The starting design is a 70-residue minibinder that lays two helices against a phosphoesterase from Eubacteriales.

Target sequence, possibly a single domain: MKEILILSDSHGCYPLVQKAVEAQPHASGIIFLGDGLKDIERLQAEGCTLPVYAVRGNCDFSSLYPAEALEVFEHNLIFFCHGHHYGVKYTLDDFARAVKDRGAAIGLFGHTHLPTLEERDGVTLFNPGSIGAPRFGGPSYGLLQLYENGEVKLQHKELIIW

Starting binder: MARSREEQFEEELERFRVVMRFMLRVFRRQRRRARRRGDRREFRRFVRRWLRDLARYLDRFFRRLERILR

A model of the two together, with the target as the first chain:
């Protein structure tokens, strides 16, 4: 089994990004869904060697990161983006269609700052919530758990801080 | 423990093979649909998006390989 961290919407709260990585010492990679690219760049500059799969959000001003991505994790094709181009604050329909149109079964999004796990039109849609600016509750992130038989589990985690 | 650079490189090659398999499957499915519907304009729009998705993936893939070789 391999685990990938899913982080989003850090909005300048680097210490919480760092704490999330430290809380999951067995993670083998990081997916970052935007609105805090500077926090991810700082994480890498300060010594994190985990592979990072990042997209830019509506608050990011970088041309070095794509707006959306397709990647494979243990034989699972996953489509991910920040979500603002698909109107995820209003409906998940357009995002679900984009995931399905690309042949993926899993879509990851951010932007709403709300942890979300939904099945729609035969695809799984997951939002880890915001690590830096949660709308309700505390800072949150996700774990993508990948099994050798092709099974995938998506879990929400709340970062416990003092 | 960190994996060796050789192991990291082989893992990226395996991911590449799987991504290409998915993308080619999607391309063939959409080509069959377009032939059934006679919908050349919609198919051209799909191909442009498909190429953009591939180009974005390849850019990230090459950057990851370069980092491993460094």
């Amino acid at each position: 089994m391999k685990e990938i961290l899913i982080l989003s919407d850090s909005h300048g709260c680097y210490p919480l990004v760092q704490k999330a990585v430290e809380a999951q010492p067995h993670a083998s990679g990081i997916i970052f869904l935007g609105d805090g690219l500077k926090d991810i760049e700082r994480l890498q500059a300060e010594g994190c060697t985990l592979p990072v799969y990042a997209v830019r959000g509506n608050c990011d001003f970088s041309s070095l990161y794509p707006a959306e991505a397709l990647e494979v994790f243990e034989h699972n094709l996953i489509f991910f983006c920040h979500g603002h181009h698909y109107g995820v604050k209003y409906t998940l329909d357009d995002f679900a269609r984009a995931v399905k149109d690309r042949g993926a079964a899993i879509g990851l999004f951010g932007h709403t700052h709300l942890p979300t796990l939904e099945e729609r039109d035969g695809v799984t849609l997951f939002n880890p919530g915001s690590i830096g600016a949660p709308r309700f509750g505390g800072p949150s992130y996700g774990l993508l758990q990948l099994y050798e038989n092709g099974e995938v589990k998506l879990q929400h985690k709340e970062l416990i801080i003092w | 423990m960190a994996r060796s650079r050789e192991e990291q490189f082989e893992e990226e090659l395996e991911r590449f093979r799987v991504v290409m398999r998915f993308m080619l499957r999607v391309f063939r499915r959409q080509r069959r649909r377009a032939r059934r519907r006679g919908d050349r304009r919609e198919f051209r729009r799909f191909v442009r998006r498909w190429l953009r998705d591939l180009a974005r993936y390849l850019d990230r893939f090459f950057r990851r390989l370069e980092r491993i070789l460094r």

All structures and outcomes here are computed predictions, and real binding may differ.

On binder helix 1, Val18, Val19 and Phe22 cover a patch formed by target Val72, His75 and Leu77. Helix 2 supplies salt bridges: Asp53 to target Arg102, Arg56 to target Glu68, and Arg60 and Arg64 to target Glu71. Each variant alters the current lead, initially this design, and is compared with it.

## Variant 1: helix 1

Would you expect p.Arg15Lys to help the binder engage the target?

Result: No, it should hinder engagement. Arg15 only grazes target Tyr53 and Val72, yet with lysine no reliable pose emerges. Such faint contacts do not explain the loss.

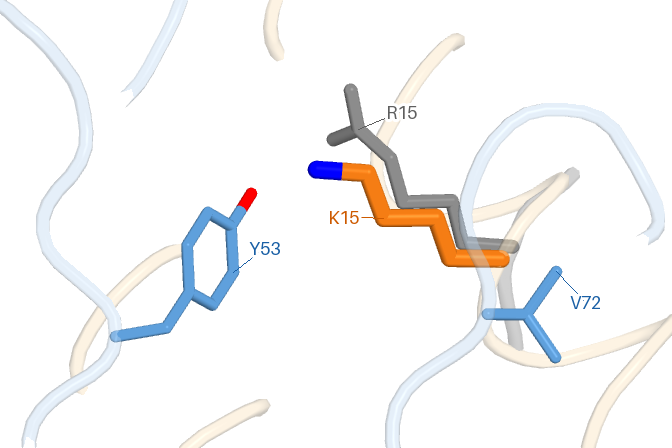
Close-up of p.Arg15Lys laid onto the earlier pose, with the old side chain gray, the new one orange, and target Tyr53 and Val72 blue. Throughout, dashed lines are the polar contacts of just the one model drawn; the description keeps to bonds found in a majority of the models.

## Variant 2: helix 1

What does p.Gln30His do to binding?

Result: It strengthens predicted binding and is kept. Gln30 has no lasting contact, whereas histidine hydrogen-bonds to the backbone of target Asp101. Binder Val26 also settles against target Arg102, suggesting better anchoring on this target helix.

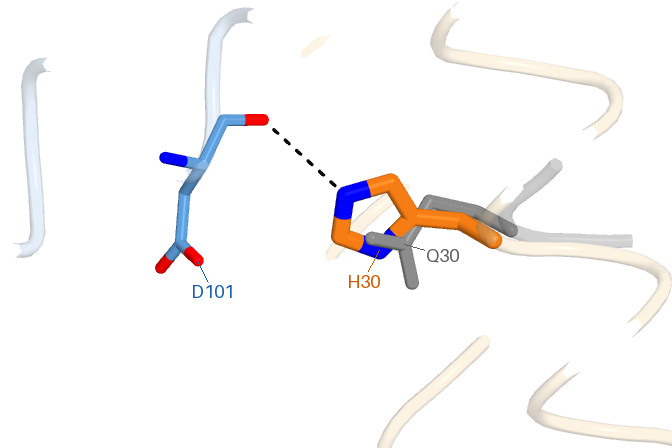
Position of p.Gln30His beside target Asp101.

## Variant 3: helix 1

Is p.Val19Tyr an improvement over the current lead?

Result: Yes, a predicted improvement, and it becomes the lead. Valine reaches only target Val72, while tyrosine also covers Leu70 and Leu77. The ring probably buries more hydrophobic surface, outweighing contacts lost elsewhere.

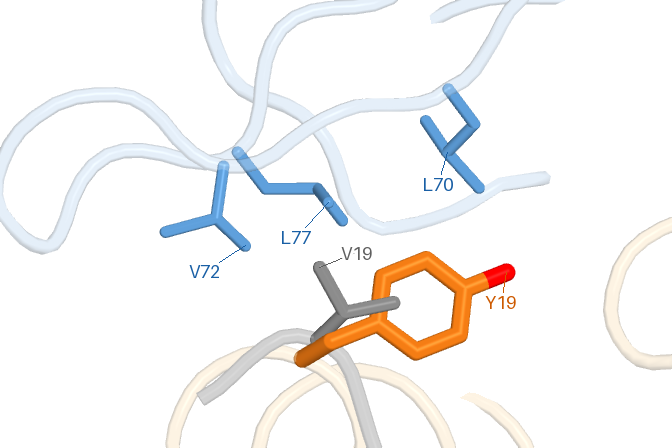
Close-up of p.Val19Tyr with target Leu70, Val72 and Leu77.

## Variant 4: helix 2

Is p.Arg67Ala harmful or helpful to the complex?

Result: Neither; it is modelled as roughly neutral and is not kept. Neither side chain holds on to the target, although binder Phe22 slips off target His75.

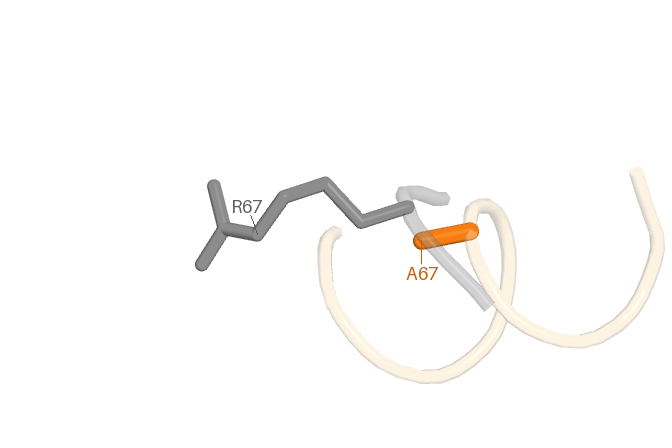
The p.Arg67Ala site, with no target residue close enough to draw.

## Variant 5: both helices

Do p.Val18Ala, p.Val26Met and p.Arg64Tyr together weaken the interaction?

Result: No, the predicted interaction is essentially unaffected, and the lead stands. Ala18 gives up most of valine's packing on target Val72 and His75, while Met26 keeps valine's contacts with target Arg102 and Gly103. Tyr64 trades the salt bridge to target Glu71 for packing against Pro51. The pose shifts, and gains may offset losses.

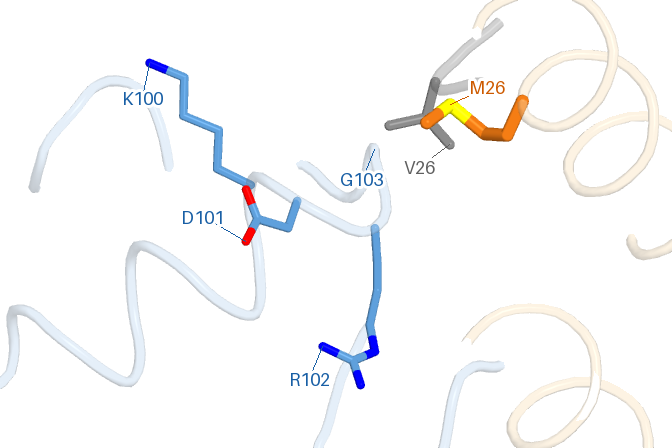
Close-up of p.Val26Met with target Lys100, Asp101, Arg102 and Gly103.

## Variant 6: helix 2

Before p.Arg49Thr goes on the order sheet, does it hurt binding?

Result: No, it is predicted to be neutral, and the lead stays. Arg49 lies against target Arg102 despite their like charges, while threonine hardly reaches it. Lost packing and relieved repulsion may cancel.

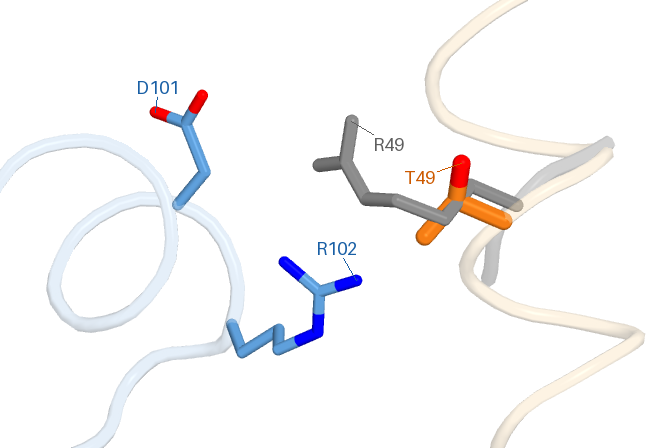
Position of p.Arg49Thr near target Asp101 and Arg102.

## Variant 7: helix 1

Would you expect p.Phe22Asp to help the binder engage the target?

Result: No, it should hinder engagement severely. Phe22 rests on target His75, Asn76 and Leu77, and with aspartate the pose becomes uncertain. Burying a small, charged group in place of the ring is probably costly.

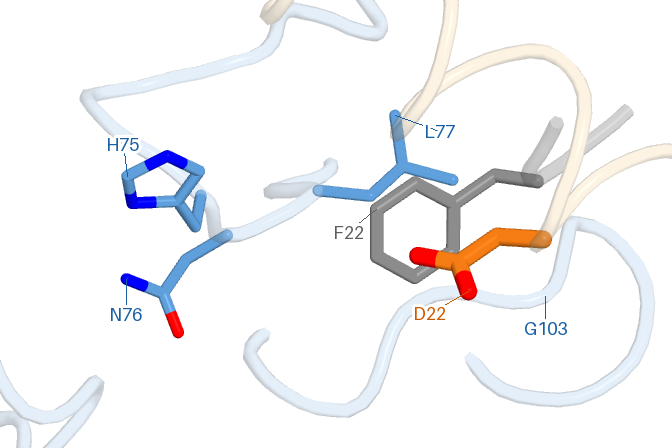
Close-up of p.Phe22Asp with target His75, Asn76, Leu77 and Gly103.

## Variant 8: both helices

What do p.Phe22Met and p.Asp53Gln do to binding?

Result: They sharply weaken predicted binding. Met22 keeps phenylalanine's partners, but Gln53 exchanges the salt bridge to target Arg102 for a hydrogen bond to target Glu68. The lost bridge is a plausible cause, though either substitution could contribute.

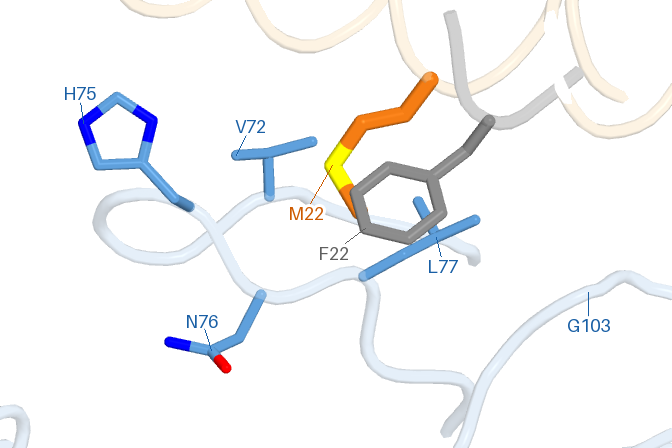
Close-up of p.Phe22Met with target Val72, His75, Asn76, Leu77 and Gly103.

## Variant 9: helix 2

Is p.Asp53Leu an improvement over the current lead?

Result: No, it is a large predicted step backward, with no dependable pose. Leucine cannot pair with target Arg102 as aspartate does. That attraction seems to outweigh aspartate's repulsion from nearby target Glu68.

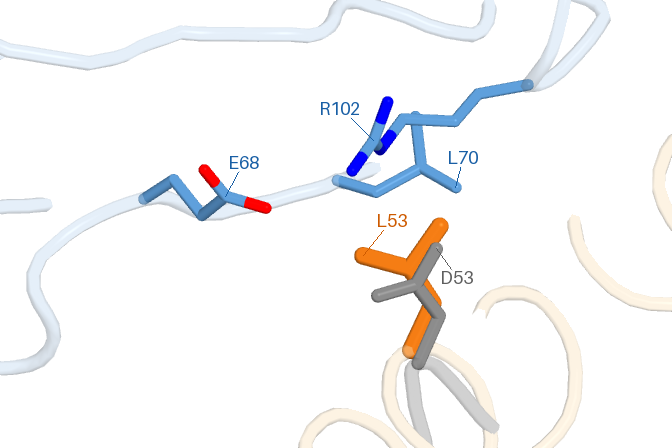
Overlay of p.Asp53Leu on the earlier pose, with target Glu68, Leu70 and Arg102.

## Variant 10: helix 1 and the opening loop

Are p.Arg3Met, p.Arg15Lys and p.Val26Asn harmful or helpful together?

Result: Helpful in the prediction, and all three are kept. Asn26 retains valine's packing and adds hydrogen bonds to the backbone of target Asp101 and Arg102. Lys15 hydrogen-bonds to target Tyr53 where arginine leaned on Val72, and loop position 3 stays out of contact. Binder Glu11 also gains a salt bridge to target Lys2.

No single substitution can take the credit. Lys15 fared worse alone in the starting design, so context appears to matter.

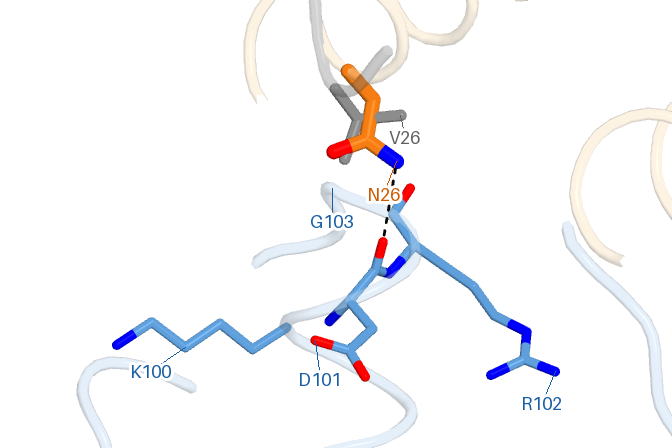
Close-up of p.Val26Asn with target Lys100, Asp101, Arg102 and Gly103.

## Variant 11: helix 1

Does p.Met23Ala weaken the interaction?

Result: No, the modelled interaction tightens, giving a new lead. Met23 just brushes target Leu70, and alanine makes no stable contact. Binder Arg49 gains a salt bridge to target Asp101, so the benefit may be indirect.

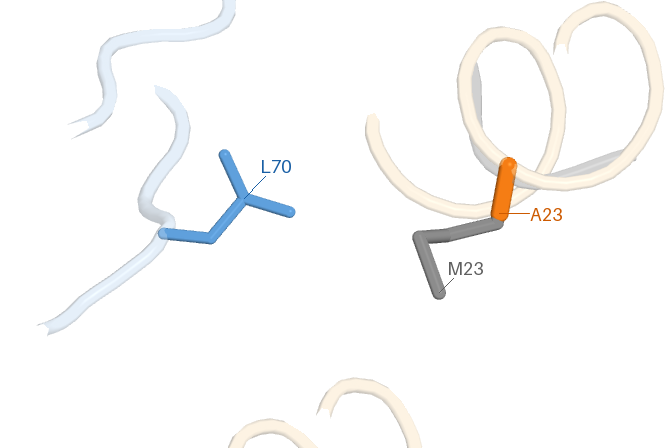
Position of p.Met23Ala near target Leu70.

## Variant 12: both helices

Before ordering p.Arg33Gln, p.Arg49Tyr and p.Arg64His together, should we expect them to hurt binding?

Result: Yes, predicted binding suffers badly. Gln33 loses a faint contact with target Asp101, Tyr49 loses the salt bridge to that residue, and His64 loses the one to target Glu71. Earlier variants tolerate replacing Arg49 or Arg64, so the damage may be cumulative or specific to this lead.

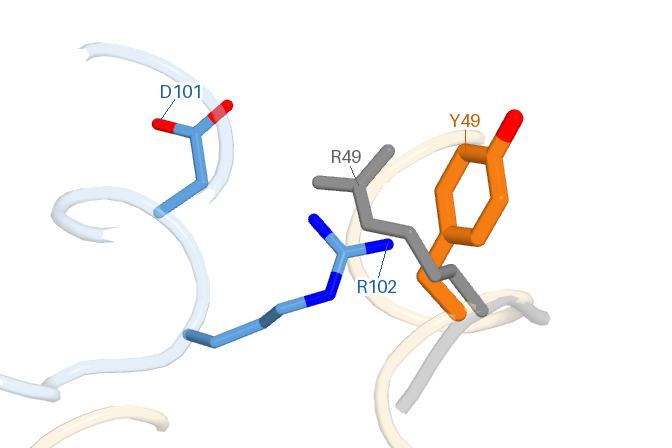
Close-up of p.Arg49Tyr with target Asp101 and Arg102.

## Variant 13: helix 1

Would you expect p.Glu14Arg to help the binder engage the target?

Result: No, predicted engagement seems unaffected, and the lead stays. Unlike glutamate, arginine reaches target Glu74 and hydrogen-bonds to its backbone. The salt bridges from binder Glu11 and Arg49 disappear, perhaps cancelling that gain.

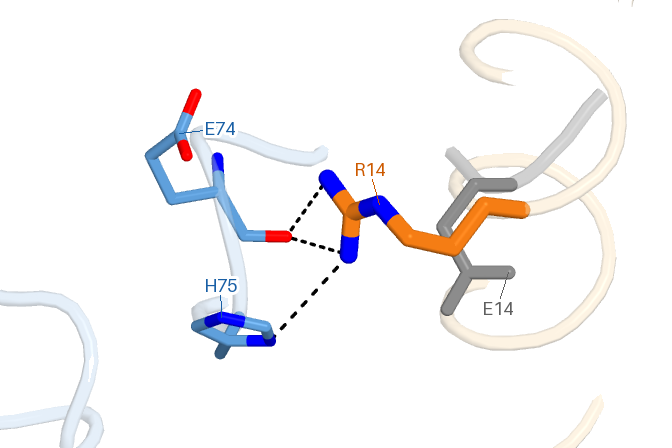
Position of p.Glu14Arg beside target Glu74 and His75.

## Variant 14: helix 2

What does p.Asp53Trp do to binding?

Result: It greatly weakens predicted binding, leaving no trustworthy pose. Like glutamine and leucine, tryptophan lacks the charge to pair with target Arg102, which is probably their shared problem.

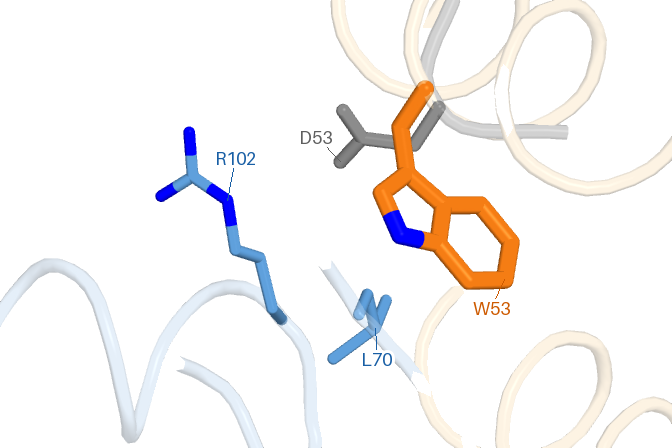
Overlay of p.Asp53Trp on the earlier pose, with target Leu70 and Arg102.

## Variant 15: helix 1

Is p.Tyr19Phe an improvement over the current lead?

Result: No, it is predicted to be on par, and tyrosine stays. Both rings cover target Leu70, Val72 and Leu77, so the hydroxyl appears dispensable.

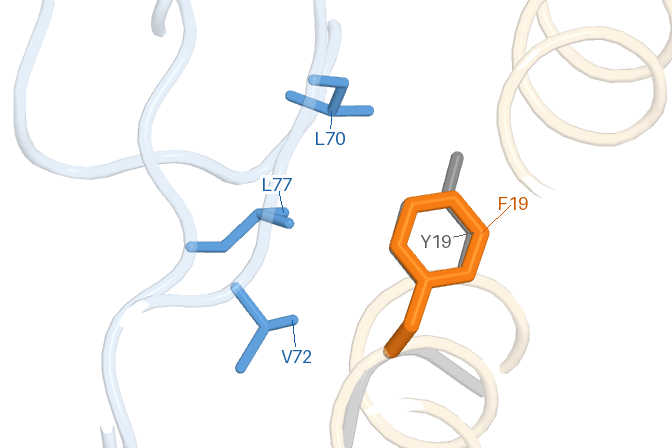
Close-up of p.Tyr19Phe with target Leu70, Val72 and Leu77.

## Variant 16: helix 1

Is p.Asn26Arg harmful or helpful to the complex?

Result: Very harmful in the prediction. Arginine keeps the backbone hydrogen bond to target Asp101 but loses the one to Arg102 and the packing on Gly103. Binder Arg29 and His30 lose their backbone bonds too. A long, positive side chain probably fits poorly beside target Lys100 and Arg102.

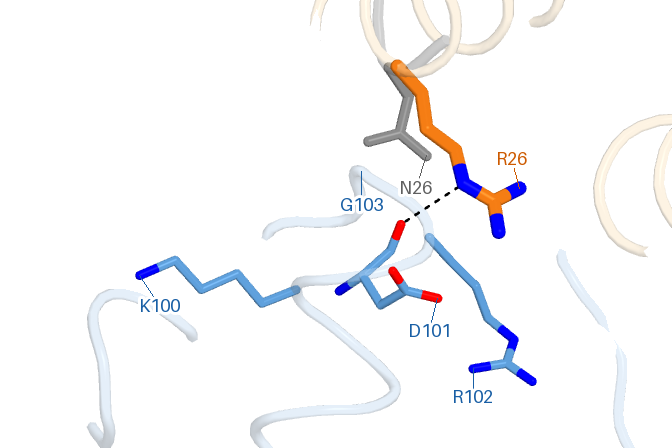
Close-up of p.Asn26Arg with target Lys100, Asp101, Arg102 and Gly103.

## Variant 17: helix 2

Do p.Arg56Gly and p.Arg67Ala weaken the interaction?

Result: No, the computed interaction tightens, and both are kept. Arg56 no longer holds its original salt bridge in the current lead, and neither position steadily touches the target before or after. Contacts leave the gain unexplained. Ala67 alone was neutral earlier, which hints at Gly56 without isolating it.

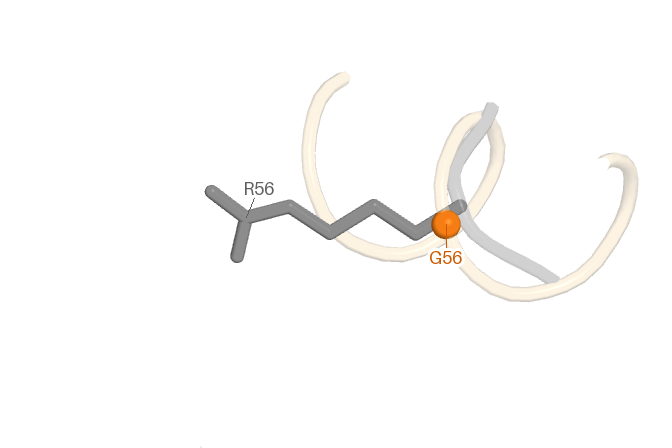
The p.Arg56Gly site, with no target residue close enough to draw.

## Variant 18: both helices

Before ordering p.Val18Phe with p.Arg52Lys, should we expect them to hurt binding?

Result: No, the pair is modelled as neutral and is not kept. Phe18 meets target Val72 and His75 just as valine does. Lys52 avoids arginine's close approach to the like-charged target Arg102, with no evident net benefit.

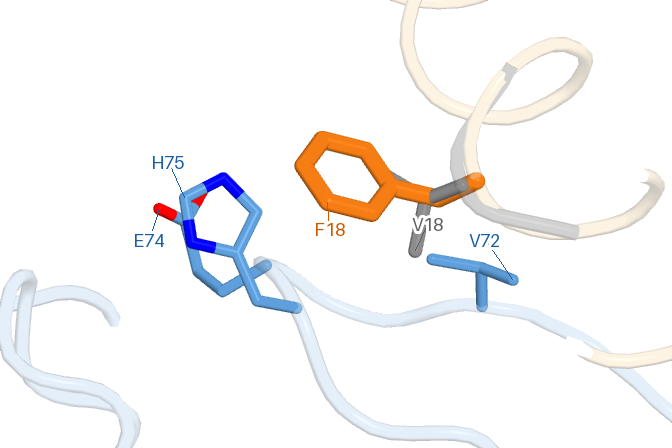
Close-up of p.Val18Phe with target Val72, Glu74 and His75.

## Variant 19: helix 2

Would you expect p.Arg63Gln to help the binder engage the target?

Result: No, predicted engagement is unchanged, and the lead stands. Arg63 only skims target Leu64, so glutamine's lack of contact probably costs little.

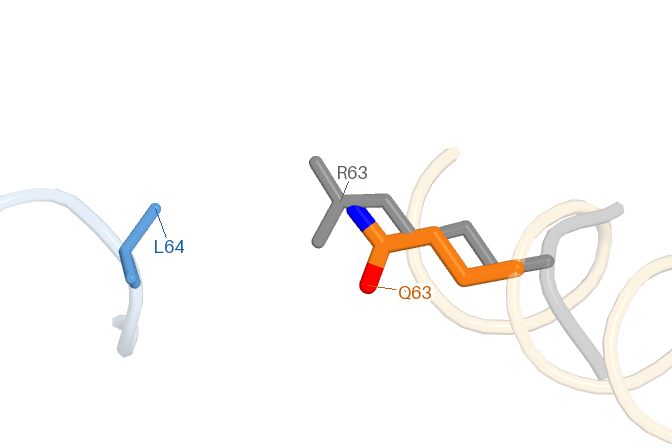
Position of p.Arg63Gln near target Leu64.

## What this target wants

The best design is variant 17, predicted to bind far better than the start and in a confidently modelled pose. It carries p.Arg3Met, p.Arg15Lys, p.Val19Tyr, p.Met23Ala, p.Val26Asn, p.Gln30His, p.Arg56Gly and p.Arg67Ala.

Final binder: MAMSREEQFEEELEKFRVYMRFALRNFRRHRRRARRRGDRREFRRFVRRWLRDLAGYLDRFFRRLEAILR

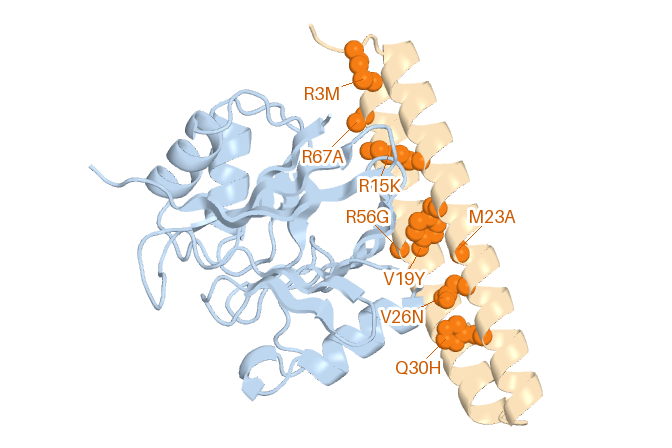
The whole final complex, with the target pale blue, the binder pale orange and side chains that differ from the start as orange spheres.

On helix 1, the predictions favor aromatic rings at binder positions 19 and 22, covering target Leu70, Val72, His75 and Leu77, with a small residue at 23. Further along, they favor hydrogen-bond donors facing the backbone of target Lys100 to Arg102, as Asn26, Arg29 and His30 provide.

On helix 2, they favor an acid at 53 to pair with target Arg102. Binder Arg49 bridges to target Asp101, and binder Arg60 and Arg64 to target Glu71, though Arg60 is never varied. Binder positions 14, 18, 52, 63 and 67 appear more tolerant.

The predictions argue against aspartate at 22, arginine at 26, an uncharged residue at 53, and replacing the binder's arginines at 33, 49 and 64 together.